The target was a UPAR/Ly6 domain of the bovine urokinase plasminogen activator surface receptor: LRCLQCENTTSCSVEECTPGQDLCRTTVLSVWEGGNEMNVVRKGCTHPDKTNRSMSYRAADQIITLSETVCRSDLCNKPNPGRDATVSRNRY

The starting binder was a 116-residue nanobody (VHH): QLQLVESGGGLVQAGGSMRLSCAASGTDDVEYMGWHRQAPGKQRELVAKILGGNPRYDDSVKGRFTISRDNTKNTVYLQMNSLKVEDTAVYYCAAIEVGGGIKQYWGQGTQVTVSS

A model of the two together, with the target as the first chain:
Amino acid sequence: LRCLQCENTTSCSVEECTPGQDLCRTTVLSVWEGGNEMNVVRKGCTHPDKTNRSMSYRAADQIITLSETVCRSDLCNKPNPGRDATVSRNRY
Amino acid sequence: QLQLVESGGGLVQAGGSMRLSCAASGTDDVEYMGWHRQAPGKQRELVAKILGGNPRYDDSVKGRFTISRDNTKNTVYLQMNSLKVEDTAVYYCAAIEVGGGIKQYWGQGTQVTVSS
């Protein structure tokens, strides 16, 4: 299985998954704090017992959300407009 | 599980510079690191944060402070230039670990004192 591998939203390559990693993932972490939102999108291979998940954490003036999707076909985790939160990465 | 170790605080004269460091140990799954501060009698406030290599700053420190991260060492730095007396506070490192859930961790804090 091959997956798109991205540690940051600006640098991606094709990853050949190791034995036991039969899924591709896309993980979006959003941090809302002080009236501002930051996102990071990570992609790569993952273990076959992973499933789609969404969760949130709230403390004081922080809201942190995670959205993770998985798929089983070759290079299936390529960017989709509505799935990869593509806010400006250079807002500072 | 996740441990944050701060260093670099101390006494500095107004107009001076200081660099804080915070090393995260115990996991590789740290996505967000940042610095907060708490002055005596005030609420803790955000100073700077970095997510996926993208920094953000509170307006009160913009242009004077720089946050950076060495991902190979899971270490975040705060370079503080043109320090003012009002920057005097305990500075806390914060990190968000994403594993089976979302967990936020705090360091024990390091004192920064700016004298006039």

The site lay mostly on the target's strands. It mixed nonpolar side chains (Leu29, Val31, Met38, Val40, Met55, Ile64, Leu66) with charged ones (Glu7, Arg25, Glu33, Arg42, Arg53) and polar ones such as Thr27, Asn39 and Tyr57. Numbering runs sequentially along each chain, without an antibody scheme.

All structures and binding outcomes here were computed, and none was measured. Each mutant was made from, and compared with, the best design so far, called the reference.

## Mutant 1

The mutations were p.Tyr57Met in the binder's CDR2 and p.Ile102Leu in CDR3. The starting nanobody could not be placed reliably on the target, so neither old residue had known contacts. With these mutations, predicted affinity held about steady. The placement stayed uncertain, and the starting design remained the reference.

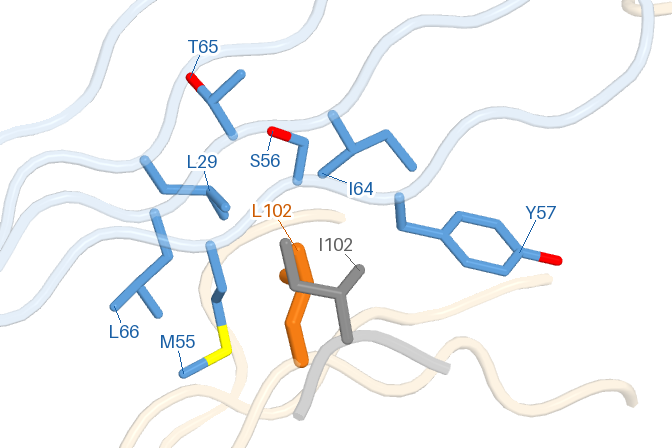
The p.Ile102Leu mutation, with the old side chain in gray, the new one in orange, and target residues including Met55, Tyr57 and Ile64 in blue. The close-ups each come from a single predicted structure, whose polar contacts are dashed; a bond that most other predictions lack is treated as absent in the text.

## Mutant 2

In CDR2, p.Gly53Asp added an acidic side chain at a glycine with no assignable contacts. Edited this way, the binder was expected to bind about as strongly as before. There was still no dependable complex to interpret, and the mutation was dropped.

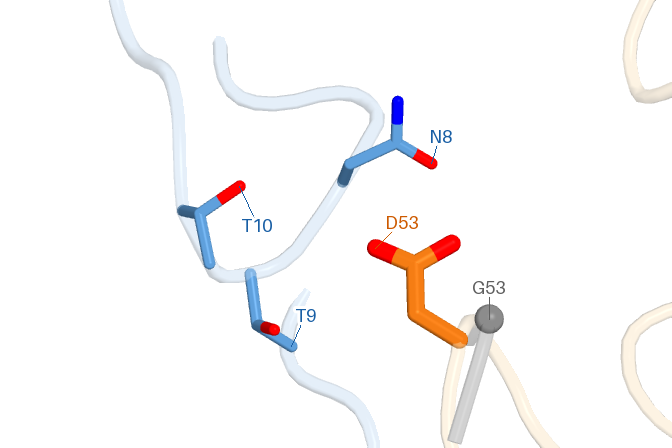
The p.Gly53Asp mutation with target Asn8, Thr9 and Thr10.

## Mutant 3

Two charged residues, neither with established contacts, became aromatic through p.Glu31Phe in CDR1 and p.Lys49Tyr in CDR2. In the modelled complex, this mutant bound slightly more favorably than the reference, and both mutations were carried forward.

The binder now had a defined position. Its Phe31 lay against target Thr27, Leu29, Val40 and Arg42, and its Tyr49 against target Val31 and Met38. Covering this largely nonpolar surface may have helped, though the mutant did not separate the two contributions.

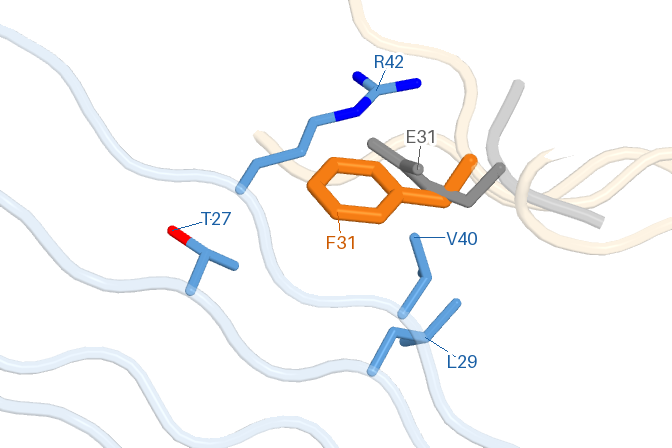
The p.Glu31Phe mutation with target Thr27, Leu29, Val40 and Arg42.

## Mutant 4

The CDR3 mutation p.Ile102Ser replaced an isoleucine that rested on target Met55, Ser56, Tyr57, Thr65 and Leu66. The complex was predicted to be slightly less tight than the reference, and Ile102 stayed. The mutant could no longer be positioned with confidence. Serine was probably too small and polar to cover that patch.

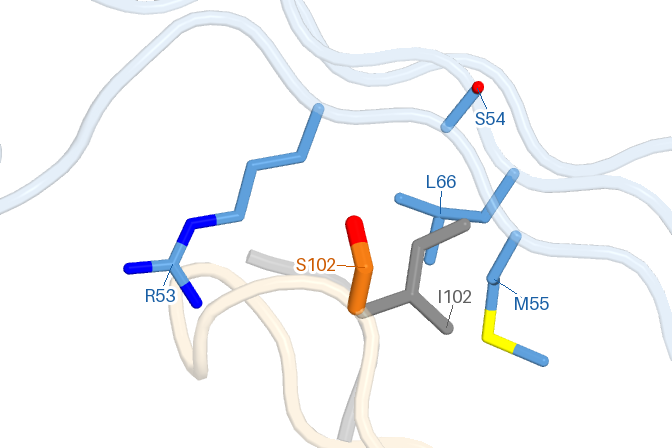
The p.Ile102Ser mutation, with the old binder laid onto the new pose, beside target Arg53, Ser54, Met55 and Leu66.

## Mutant 5

The reversion p.Phe31Glu removed the ring that touched target Thr27, Leu29, Val40 and Arg42. Computed affinity was about unchanged, and the reference kept Phe31.

Glu31 still met target Val40 and formed a salt bridge with Arg42. Elsewhere, binder Val30 lost its backbone hydrogen bond to target Arg42, while binder Arg56 gained a hydrogen bond to target Tyr92. Binder Arg69 also no longer sat near the like charge of target Arg42. In this background, better electrostatics may have offset the lost packing.

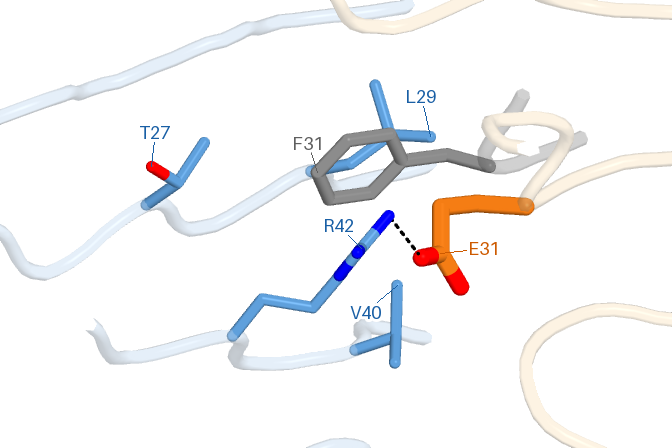
The p.Phe31Glu mutation with target Thr27, Leu29, Val40 and Arg42.

## Mutant 6

In CDR3, p.Gly100Pro replaced a glycine whose backbone hydrogen-bonded to target Arg53. With this change the binder was expected to bind slightly more strongly, and it became the reference. Pro100 kept the same bond, so the contacts did not explain the gain. Proline restricts the backbone and may have steadied the loop.

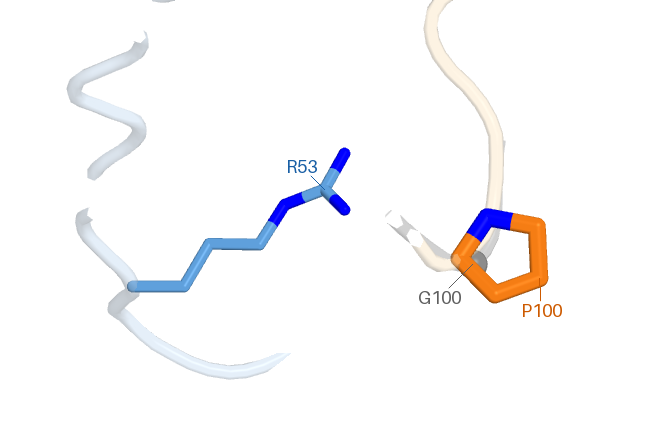
The p.Gly100Pro mutation with target Arg53.

## Mutant 7

This mutant combined p.Tyr32Leu in CDR1 with p.Tyr49Lys and p.Pro55Thr in CDR2. Binder Tyr32 had touched target Val31 and hydrogen-bonded to Gln62. Binder Tyr49 had covered target Val31 and Met38, and binder Pro55 had only grazed that methionine. In the modelled complex, the mutant bound far more favorably than the reference, and all three mutations were kept.

Leu32 held the Val31 contact without the hydrogen bond, and Thr55 stayed marginal. The restored Lys49 lay along Met38 and formed a salt bridge with target Glu33, which suits a long aliphatic chain ending in a positive charge. Nearby, binder Leu51 reached target Leu29, the backbone of binder Gly52 bonded to target Asn8, and binder Asn54 bonded to the backbone of target Asn39. Losses included the salt bridge from binder Arg56 to target Glu33 and the bond from binder Pro100 to target Arg53. A better-seated CDR2 was a plausible cause, but no single mutation could be credited.

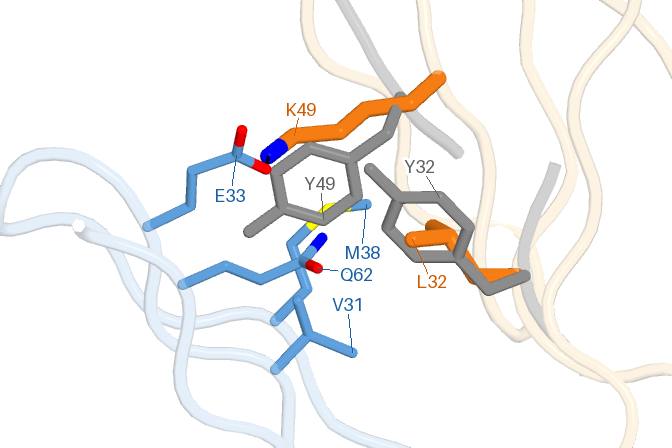
The p.Tyr49Lys and p.Tyr32Leu mutations with target Val31, Glu33, Met38 and Gln62.

## Mutant 8

The mutation p.Gly101Thr added a side chain where CDR3 only brushed target Met55. The complex was predicted to be about as tight as the reference, which was retained. Thr101 hardly reached Met55 either, so it probably buried little extra surface.

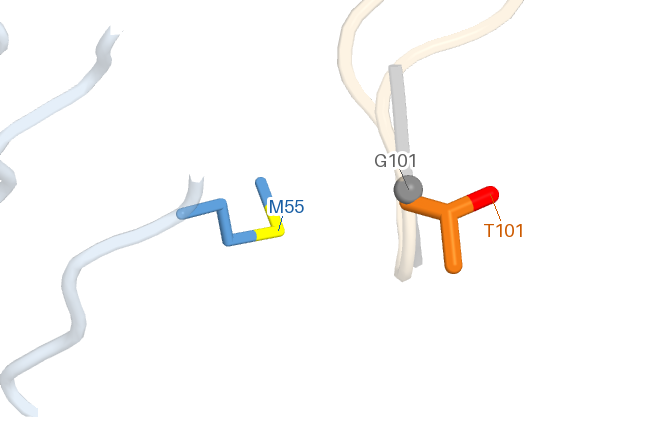
The p.Gly101Thr mutation with target Met55.

## Mutant 9

The binder was modified through p.Gln104Lys, at a CDR3 residue that skimmed target Tyr57 and Gln62. Its predicted affinity held steady, and Gln104 stayed. The lysine was equally peripheral and formed no salt bridge, which likely explained why the added charge mattered little.

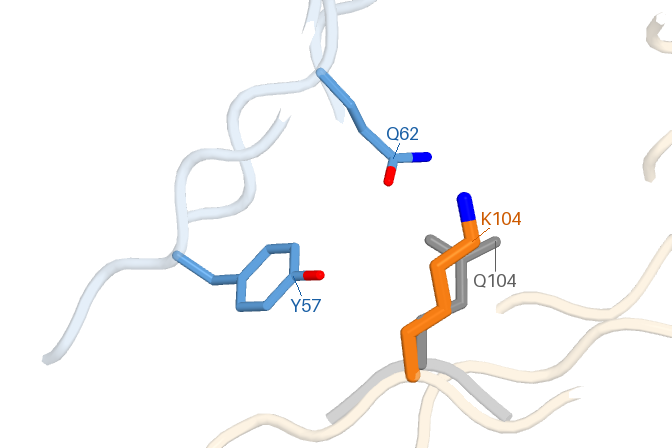
The p.Gln104Lys mutation with target Tyr57 and Gln62.

## Mutant 10

The mutation p.Phe31Glu recurred in the current reference, where the ring still lay on target Thr27, Leu29, Val40 and Arg42. So edited, the binder was expected to bind far less strongly, and Phe31 was kept.

Glu31 touched target Leu29 and again paired with Arg42, but left Thr27 and Val40. Despite some new contacts elsewhere, binder Asp29 lost its salt bridge to target Arg25, binder Val30 its backbone bond to target Arg42, and binder Leu51 its contact with target Leu29. Since the same mutation had been neutral in mutant 5, the ring's value seemed to depend on how the surrounding loops were seated.

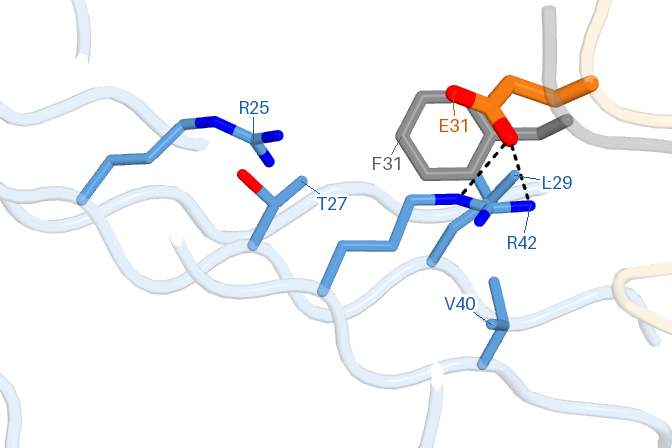
The p.Phe31Glu mutation with target Arg25, Thr27, Leu29, Val40 and Arg42.

## Mutant 11

In CDR2, p.Arg56Lys exchanged an arginine that leaned on target Met38. In the modelled complex, the mutant bound about as favorably as the reference and was not adopted. Lys56 made only glancing contact with target Asn36 and Met38, suggesting that the arginine's packing had contributed little.

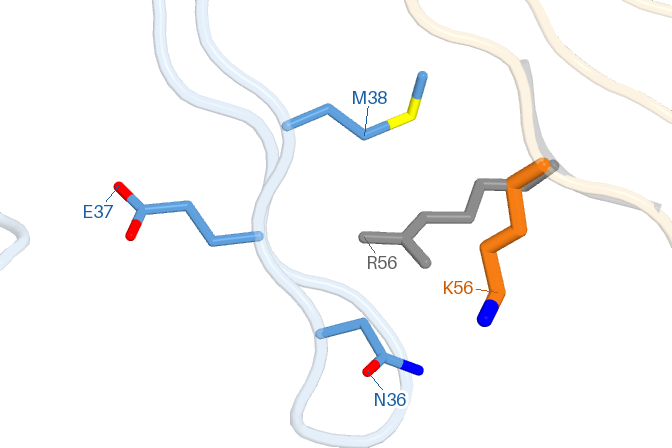
The p.Arg56Lys mutation with target Asn36, Glu37 and Met38.

## Mutant 12

The mutation p.Leu51Met altered a CDR2 residue nestled against target Leu29, Met38, Asn39 and Val40. The computed complex was about as tight as the reference, and Leu51 stayed.

Met51 kept those contacts and added target Val31, while binder Leu32 moved from Val31 to Met38. The two binder side chains appeared to share out the same nonpolar surface differently, with no net benefit.

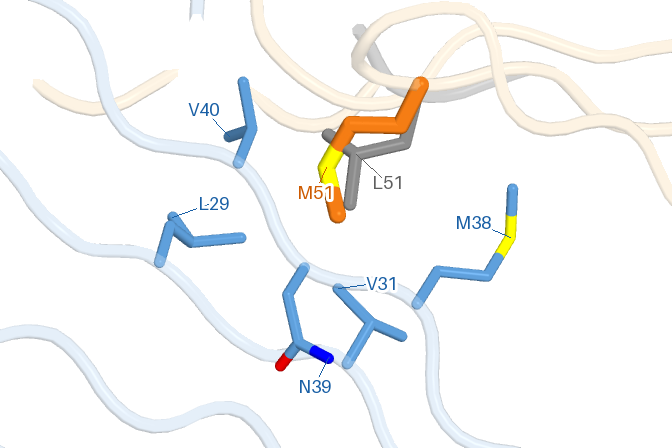
The p.Leu51Met mutation with target Leu29, Val31, Met38, Asn39 and Val40.

## Mutant 13

This mutant paired p.Asn54Trp in CDR2 with p.Ile102Leu in CDR3. The asparagine had hydrogen-bonded to the backbone of target Asn39, and the isoleucine had rested on target Met55, Ser56, Tyr57 and Ile64. Predicted affinity fell sharply, and both mutations were discarded.

Trp54 kept the Asn39 bond, spread over target Met38, Ser88 and Arg91, and hydrogen-bonded to Ser88. Leu102 lost only Ser56. However, binder Phe31, Leu32 and Gly52 parted from target Val40, Val31 and Asn8, respectively. The bulky indole may have pushed the loops out of place, although a cost from the differently branched leucine could not be excluded.

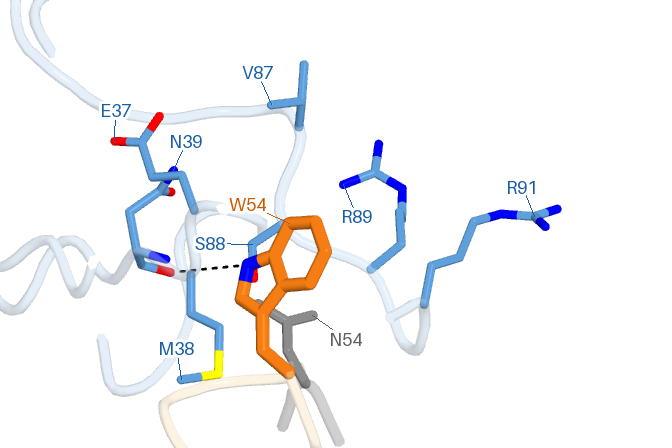
The p.Asn54Trp mutation with target residues including Met38, Asn39, Ser88 and Arg91.

## Mutant 14

The mutations were p.Asp29Tyr in CDR1 and p.Val98Thr and p.Pro100Arg in CDR3. The aspartate had formed a salt bridge with target Arg25, the valine had touched target Leu66, and the proline had grazed target Arg53 and Met55. The edited binder was expected to bind about as strongly, and the reference stood.

Tyr29 lay against target Arg25, Lys50 and Glu68, with hydrogen bonds to Thr46 and Glu68. Thr98 kept Leu66 and gained a backbone bond to target Arg53, while binder Arg100 remained at the margin. The new contacts may have balanced the lost salt bridge, but the individual effects were unresolved.

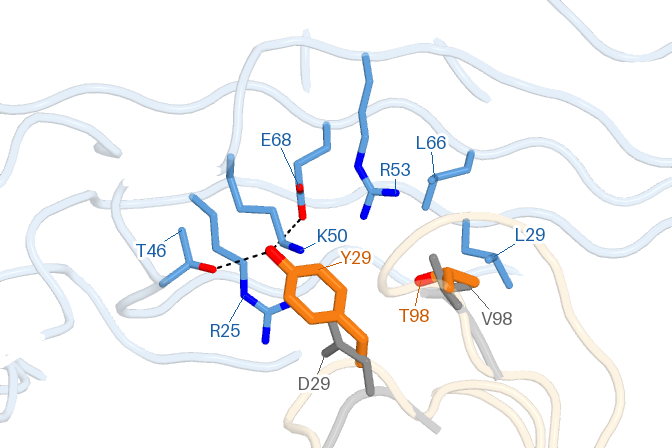
The p.Asp29Tyr and p.Val98Thr mutations with target residues including Arg25, Thr46, Arg53, Leu66 and Glu68.

## Final design

The best design was mutant 7: QLQLVESGGGLVQAGGSMRLSCAASGTDDVFLMGWHRQAPGKQRELVAKILGGNTRYDDSVKGRFTISRDNTKNTVYLQMNSLKVEDTAVYYCAAIEVGPGIKQYWGQGTQVTVSS

It differed from the start by p.Glu31Phe, p.Tyr32Leu, p.Pro55Thr and p.Gly100Pro, position 49 having returned to lysine. It was predicted to bind far better than the starting nanobody, with moderate confidence in the modelled interface.

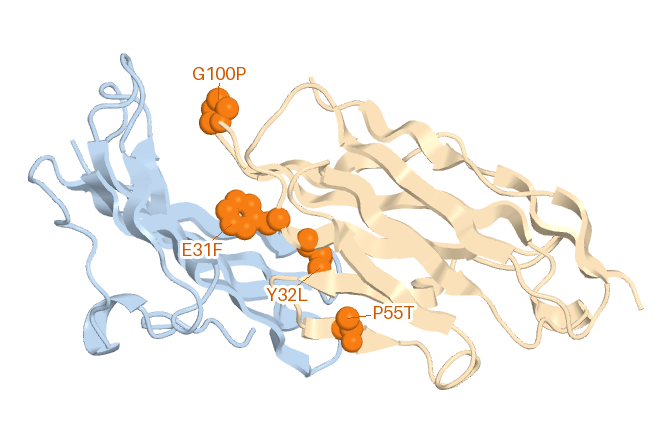
The whole final complex, with the target in pale blue, the binder in pale orange, and side chains that differ from the start as orange spheres.

The predictions favored nonpolar cover of the target's strands from all three CDRs. In the final setting, binder position 31 preferred phenylalanine over target Thr27, Leu29, Val40 and Arg42. Position 51 accepted leucine or methionine against target Leu29, Met38 and Val40, and position 102 suited isoleucine against target Met55, Tyr57 and Ile64. Binder Leu32, Thr55 and Lys49, the last paired with target Glu33, were favored as a group, and proline at 100 gave a slight gain when introduced. Polar contacts from binder Asp29, Val30, Gly52 and Asn54 accompanied this packing.

The predictions argued against serine at 102, glutamate at 31 in the final background, and tryptophan at 54 combined with leucine at 102. The changes tried at peripheral positions 56, 101 and 104 made little difference. Overall, the models favored keeping the central packing intact over adding a salt bridge or extra surface at its expense.